The target is subunit 5 of the actin-related protein 2/3 complex from Basidiomycota, or possibly one domain of it.

Target sequence: MDSAYRKIDIDLYDQDALKEDELYEHDPRSAEEMLSDAQSKTQQARSLLARADVPAVLQLLLTSPPYGPPSPTLQKAQSLILSTIIETLSTTRTSDIPSILSNLNSDQLDWLMKYIYKSMSLITMDSNTPSAVLLNWHEKLTELSGTGSIVRVMTDRRRA

The site is a largely helical surface, met by a 64-residue minibinder.

Starting binder: SPVSRASLEGLLEFARYADEPEELGGIVAFHIHKDPELEDEILRRLPPHARRAGIAQLRKEAAQ

A model of the two together, with the target as the first chain:
């Protein structure tokens, strides 16, 4: 005889907790695949920067960025993308920022804000990160995207 | 003023939602270092948890 009841017990609650983890957004790529992708993008970014094509560099780096559970491999991929973005921002004149931002879609603008905040949080006395550049880009990005982008960035589980 | 009104409002909105104290403290300290004249306004307008995180980061840096 089969029980037709959907019974509530501790085991079902534990299964619901596991299903909650499965409901969170996950990138299907492995950390190794994300590192390989980041390495390829950094090589392509170098070529695009040689041609001063900053919008193309940012479009490339901000498409499908690495995220997920922390691991040394994932952190290497994330650091590589972050450092390449910061170099790219540093090559840009402040007067060009609005035009460059106009080439990015909403998801790319939100990722850029995540990287800017991440870089700000990592500033130390020994940092080579150009702090004035970060502030200039933060200002223009906030003016363009409004505080709604900041709410999205801060409530998004994907971390730079 | 190196920190524009837009950047300040962005920081304040960020601080309302931030949940990691070391990251939050670093970002607060960053803005204060870039514009020390705004320190008092920033600290007054931050929510209490963000103010504490920012002060903790500034104290950490002074001890280095």
């Amino acid at each position: 005889m089969d029980s037709a009841y959907r019974k509530i017990d501790i085991d079902l609650y534990d299964q619901d907790a596991l299903k909650e983890d499965e409901l969170y957004e996950h990138d299907p790529r492995s950390a190794e695949e994300m590192l390989s992708d980041a390495q390829s993008k950094t090589q392509q970014a170098r070529s695009l920067l040689a041609r001063a094509d900053v919008p193309a560099v940012l479009q490339l780096l901000l498409t499908s960025p690495p995220y997920g559970p922390p691991s040394p491999t994932l952190q290497k991929a994330q650091s590589l993308i972050l450092s390449t973005i910061i170099e790219t921002l540093s090559t840009t004149r402040t007067s060009d920022i609005p035009s460059i931002l106009s080439n990015l879609n909403s998801d790319q603008l939100d990722w850029l804000m995540k990287y800017i905040y991440k870089s700000m949080s990592l500033i130390t006395m020994d940092s080579n990160t150009p702090s004035a550049v970060l502030l200039n880009w933060h200002e223009k990005l906030t003016e363009l995207s409004g505080t709604g982008s900041i709410v999205r960035v801060m409530t998004d589980r994907r971390r730079a | 003023s190196p920190v524009s009104r837009a950047s300040l409002e962005g920081l304040l909105e960020f601080a309302r939602y931030a949940d990691e104290p070391e990251e939050l403290g670093g970002i607060v300290a960053f803005h204060i270092h870039k514009d020390p004249e705004l320190e008092d306004e920033i600290l007054r307008r931050l929510p209490p948890h963000a103010r504490r995180a920012g002060i903790a980061q500034l104290r950490k840096e002074a001890a280095q």

The binder's first helix lies against target Tyr117, Ile150, Val151 and Met154, while its second reaches target Met120, Ser121, Ser131 and Leu135. Every structure and effect described here is computed, not measured. Each mutant is compared with the baseline, the best design so far.

## Mutant 1: P2I and F14W

True or false: the P2I, F14W mutant and the baseline bind about equally?

Result: False; predicted binding is worse. Binder position 2 loses its faint contact with target Leu135, while Trp14 keeps the phenylalanine's partners, target Tyr117 and Met154, and adds Ile150. Neither mutation can be blamed alone.

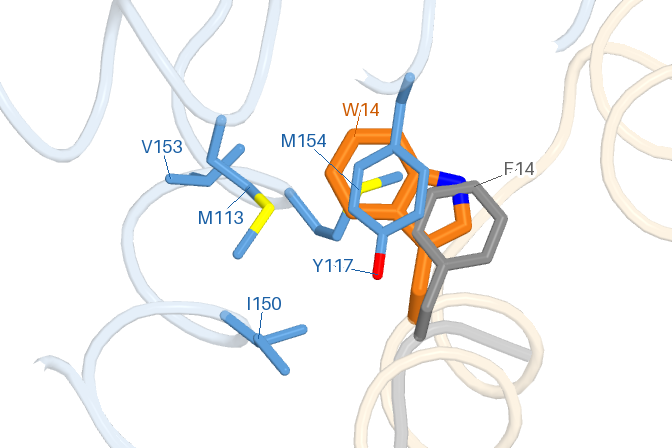
F14W near target Tyr117, Ile150 and Met154, with the old side chain gray, the new one orange and target residues blue. Here and below, any dashes link polar atoms that lie close in one sampled model; only those that persist from model to model count as bonds in the text.

## Mutant 2: A63R

Does A63R outperform the baseline?

Result: No, they are predicted to perform alike. In the binder's fourth helix, neither alanine nor arginine makes lasting contact with the target.

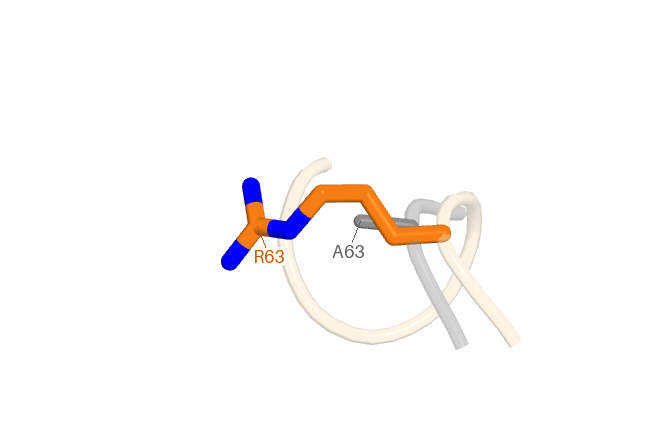
A63R, with no target residue near enough to draw.

## Mutant 3: P2I and K34Q

In your view, do P2I and K34Q make the binder stick better?

Result: No, modelled binding worsens. Like lysine, Gln34 in the binder's second helix hydrogen-bonds to target Ser131 and rests against Leu135. Binder position 2 still grazes that leucine, so the contacts leave the loss unexplained.

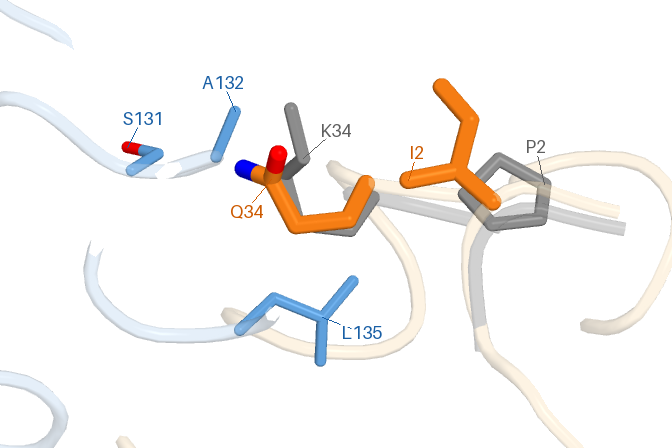
K34Q and P2I with target Ser131, Ala132 and Leu135.

## Mutant 4: G26R

Should we worry that G26R might wreck binding?

Result: No, it is expected to enhance binding. Glycine in the binder's second helix only brushes target Met120 and Ser121. Arginine lies against that serine and hydrogen-bonds to its backbone, so a long side chain bearing hydrogen-bond donors probably suits this spot. G26R is carried forward.

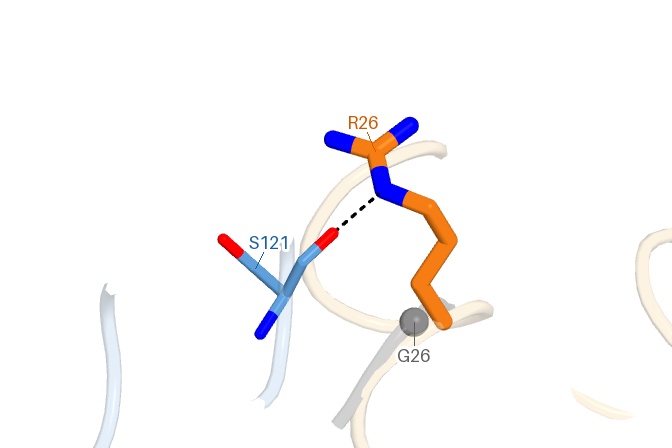
G26R beside target Ser121.

## Mutant 5: P2K and F30Y

Are P2K and F30Y tolerated without loss of affinity?

Result: No, predicted affinity falls. Binder Tyr30, in the second helix, retains target Met120, Ile123, Leu134 and Leu135, but trades packing against Ser131 for a hydrogen bond to its backbone. Binder position 2 still skims target Leu135, and binder Glu61 gains target Met125. A hydroxyl may be costly among such oily neighbours, though F30Y is not tested alone.

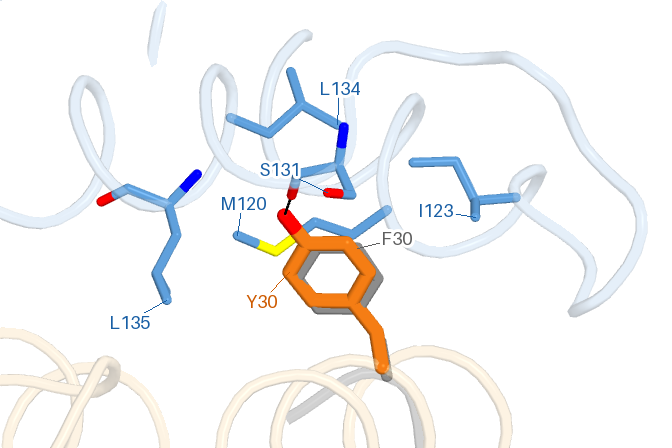
F30Y among target Met120, Ile123, Ser131, Leu134 and Leu135.

## Mutant 6: P2R

Can you tell me whether P2R improves affinity?

Result: No, computed affinity is steady. Proline in the binder's opening loop grazes target Leu135, and arginine adds only a glancing contact with target Ala132, apparently too little to matter.

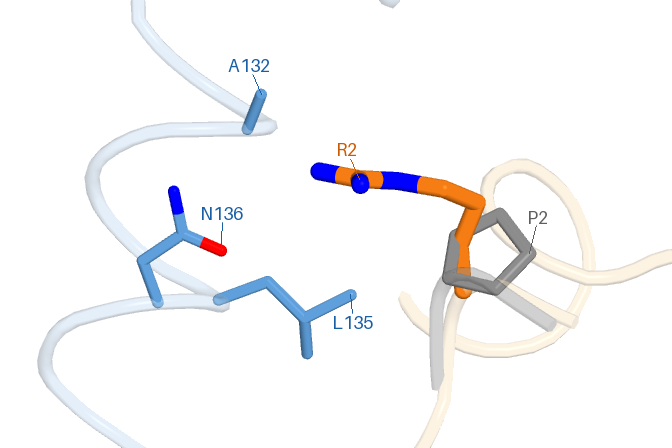
P2R near target Ala132, Leu135 and Asn136.

## Mutant 7: S7R and F14L

The S7R, F14L mutant binds about as well as the baseline: true or false?

Result: False; predicted binding is far worse. In the baseline's first helix, Ser7 hydrogen-bonds to target His138, and Phe14 rests on target Tyr117 and Met154. The mutant cannot be placed reliably, so crowding by arginine and loss of the aromatic ring remain possible causes only.

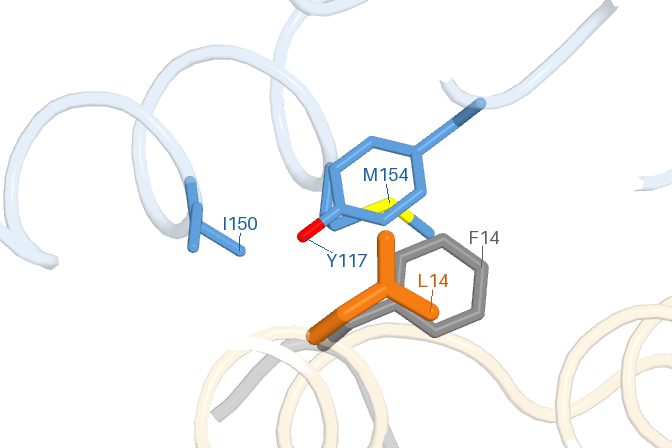
F14L laid onto the earlier design's pose, with target Tyr117, Ile150 and Met154.

## Mutant 8: P2S and S4A

Does the P2S, S4A mutant outperform the baseline?

Result: No, it is predicted to underperform badly. In the binder's opening loop, position 2 lets go of target Leu135, and Ala4 scarcely reaches target Glu139, against which serine sits. Binder Val3 picks up that glutamate. Losing a hydroxyl beside an acidic group may hurt, but the two mutations are not separated.

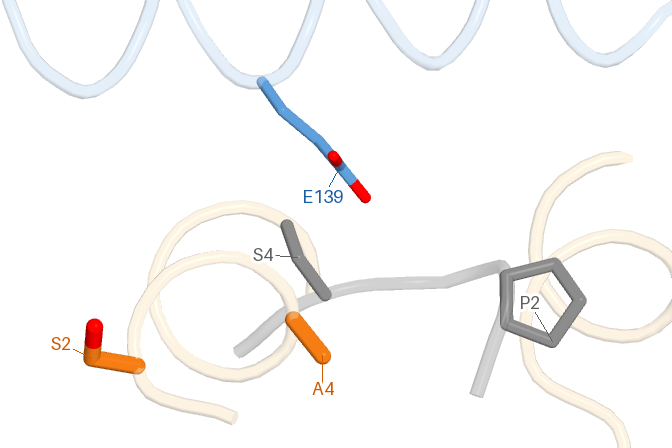
S4A and P2S with target Glu139.

## Mutant 9: I27V and K34M

Would you expect I27V and K34M to make the binder stick better?

Result: Yes, modelled binding improves. In the binder's second helix, the smaller Val27 keeps target Tyr117, Met120 and Ser121. Binder Met34 gives up lysine's hydrogen bond to target Ser131 but still covers Ser131, Ala132 and Leu135. The backbone of binder Gly10 also gains a hydrogen bond to target Tyr117, perhaps reflecting a closer fit. The credit belongs to the pair, and both are carried forward.

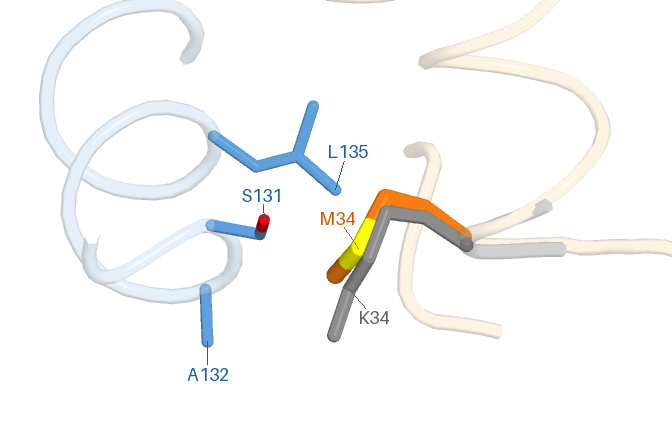
K34M beside target Ser131, Ala132 and Leu135.

## Mutant 10: E13G and R26D

Is there reason to fear that E13G and R26D will wreck binding?

Result: Yes, binding is predicted to worsen sharply. In the baseline, binder Glu13 lies against target Thr147, Ile150 and Val151, and binder Arg26 meets target Ser121 and Thr124. The mutant has no trustworthy placement. Glycine may loosen the first helix, and aspartate cannot donate arginine's hydrogen bond; either could contribute.

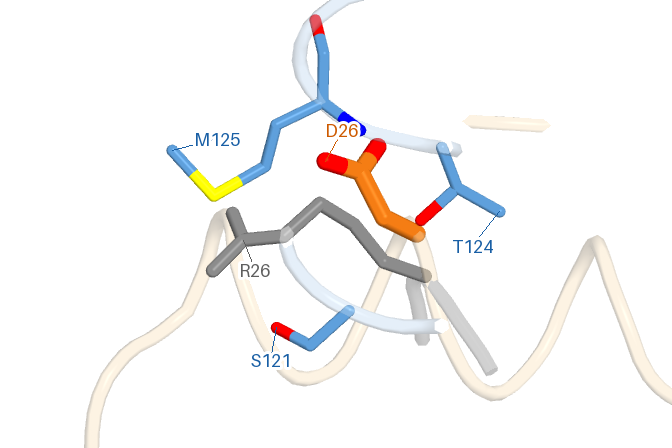
R26D with target Ser121, Thr124 and Met125.

## Mutant 11: H31F and L38K

Does the binder tolerate H31F and L38K without losing affinity?

Result: Yes, and predicted affinity even improves. In the binder's second helix, His31 touches only target Met120, whereas phenylalanine also reaches target Leu135 and His138. Binder position 38, in the third helix, stays off the interface. The nonpolar ring is the likelier cause, though it is not isolated. Both mutations join the baseline.

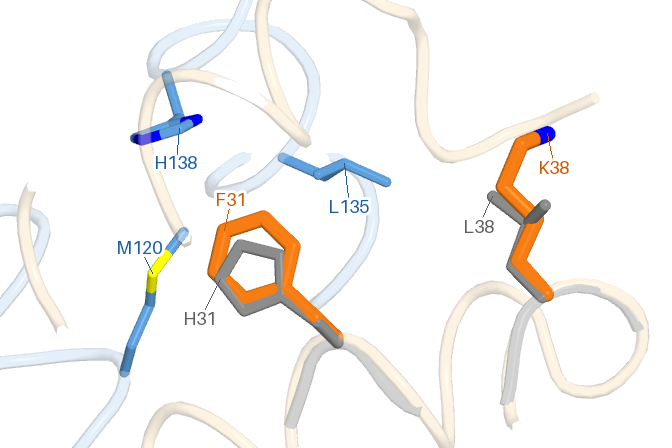
H31F and L38K with target Met120, Leu135 and His138.

## Mutant 12: V3Y and F14W

Could you say whether V3Y and F14W improve affinity?

Result: No, computed affinity drops. Binder Tyr3 keeps valine's contact with target Leu135, and binder Trp14 again adds target Ile150. However, binder Ser4 and Gly10 lose their hydrogen bonds to target Glu139 and Tyr117, and binder Tyr17 leaves target Thr155. The added bulk may shift the binder.

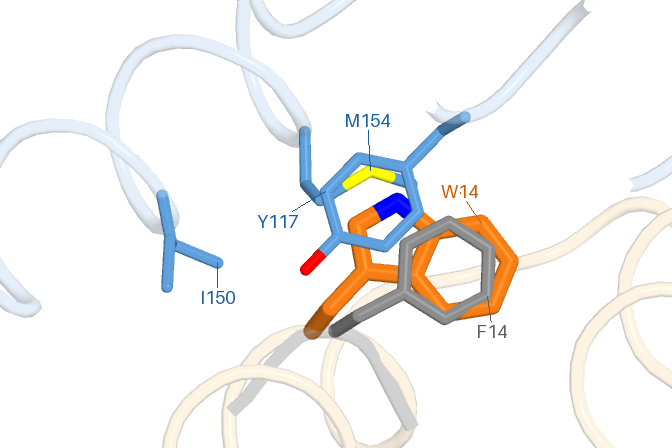
F14W beside target Tyr117, Ile150 and Met154.

## Mutant 13: F31L

True or false: F31L and the baseline bind about equally?

Result: False; modelled binding is far worse. Binder Phe31 spans target Met120, Leu135 and His138, but leucine merely brushes Leu135. Being hydrophobic seems insufficient here without the ring's reach.

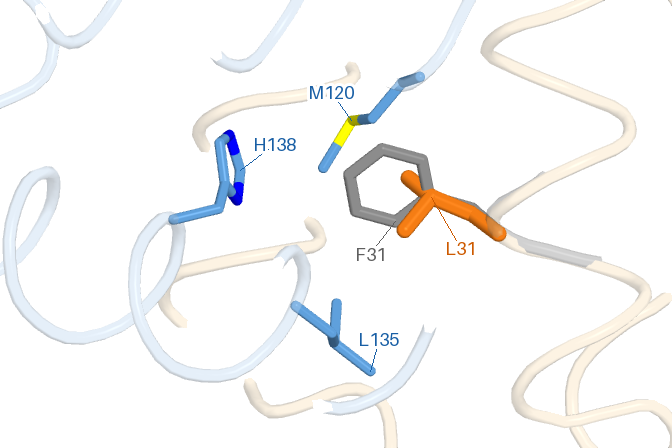
F31L with target Met120, Leu135 and His138.

## Mutant 14: V27Q

Does V27Q beat the baseline at binding?

Result: No, it is predicted to fall far short. Binder Gln27 keeps target Tyr117 and Met120 and hydrogen-bonds to the tyrosine's backbone, but loses target Ser121. Binder Gly10 loses its hydrogen bond, and binder Arg26 and Phe30 stop packing against target Ser121 and Leu134, respectively. A longer, polar side chain probably disturbs the surrounding fit.

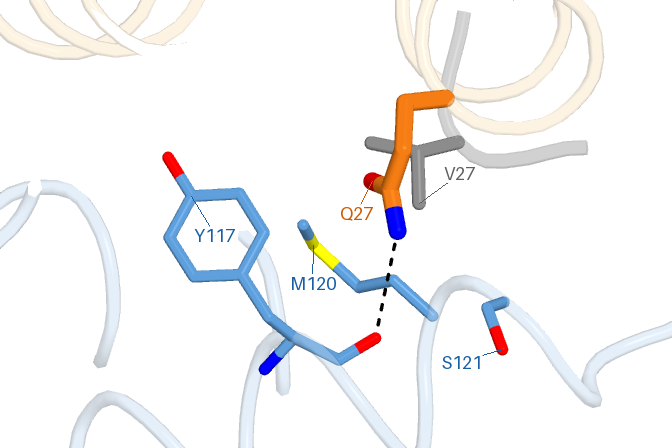
V27Q beside target Tyr117, Met120 and Ser121.

## Mutant 15: S7E

What do you think: does S7E make the binder stick better?

Result: No, predicted binding becomes much worse. Binder Glu7 keeps serine's hydrogen bond to target His138, adds one to the backbone of target Glu139, and presses against both residues and Leu135. Yet its negative charge sits near that of Glu139, and binder Ser4 loses its packing there. Repulsion plausibly outweighs the new contacts.

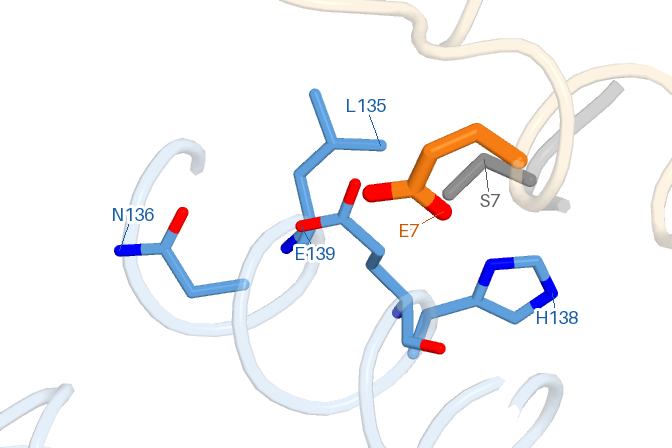
S7E among target Leu135, His138 and Glu139.

## Mutant 16: P2R and K38L

Should we worry about P2R and K38L spoiling binding?

Result: No, they seem to leave predicted binding alone. Binder position 2 still only skims target Leu135, and binder position 38 stays off the interface. Binder Ser7 gains a hydrogen bond to the backbone of target Glu139, without evident benefit.

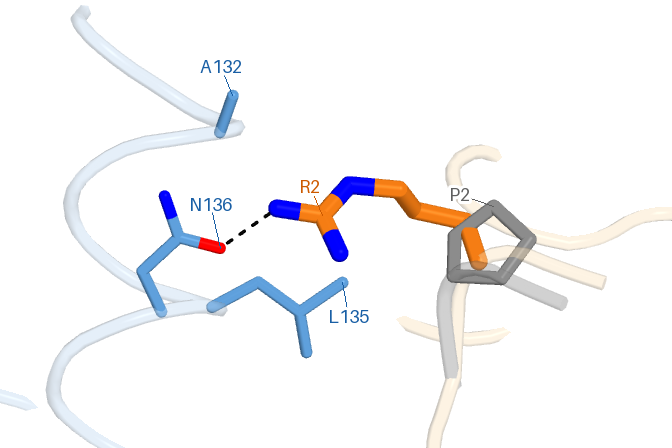
P2R near target Ala132, Leu135 and Asn136.

## Mutant 17: A18S and M34N

Are A18S and M34N tolerated without loss of affinity?

Result: Yes, computed affinity is about unchanged. Binder loop position 18 grazes target Met154 either way. Binder Asn34 keeps target Leu135 but loses Ser131 and Ala132, while binder Phe30 gains that leucine, possibly compensating. The baseline stays.

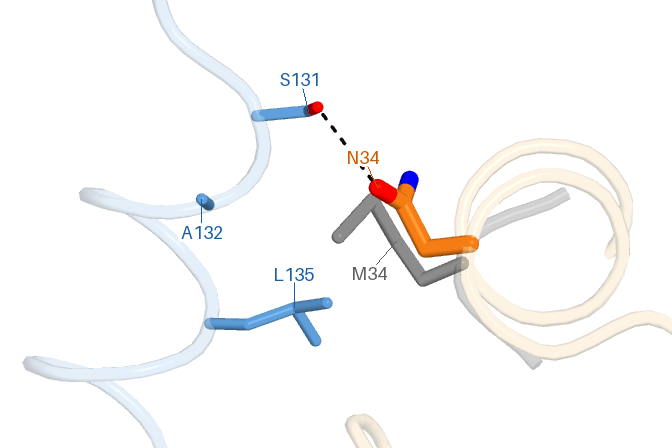
M34N beside target Ser131, Ala132 and Leu135.

## What the predictions favor

The best design is mutant 11, carrying G26R, I27V, H31F, K34M and L38K. It is predicted to bind far better than the start, with a confidently modelled interface.

Final binder: SPVSRASLEGLLEFARYADEPEELGRVVAFFIHMDPEKEDEILRRLPPHARRAGIAQLRKEAAQ

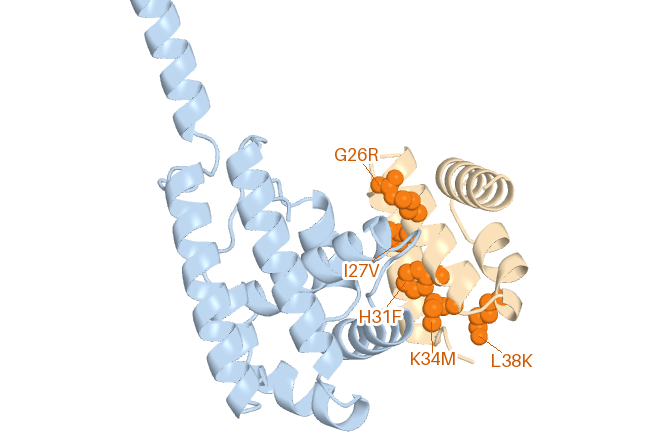
The final complex, with the target pale blue, the binder pale orange and side chains that differ from the start as orange spheres.

In the binder's second helix, the predictions favor arginine at 26 to reach the backbone of target Ser121, a compact nonpolar residue at 27, and phenylalanine at 31 across target Met120, Leu135 and His138. Paired mutations also support phenylalanine at binder position 30, while methionine at 34 appears suitable but replaceable.

Earlier in the binder, they favor a small, uncharged hydrogen-bonding residue at 7 and, less certainly, keeping Ser4, Glu13 and Phe14. Binder positions 2, 38 and 63 show little sign of offering gains. The changes to avoid are a negative charge beside target Glu139, a longer polar side chain at binder position 27, and loss of the ring at 31. Extra contacts alone do not ensure better predicted binding, especially when they displace existing ones.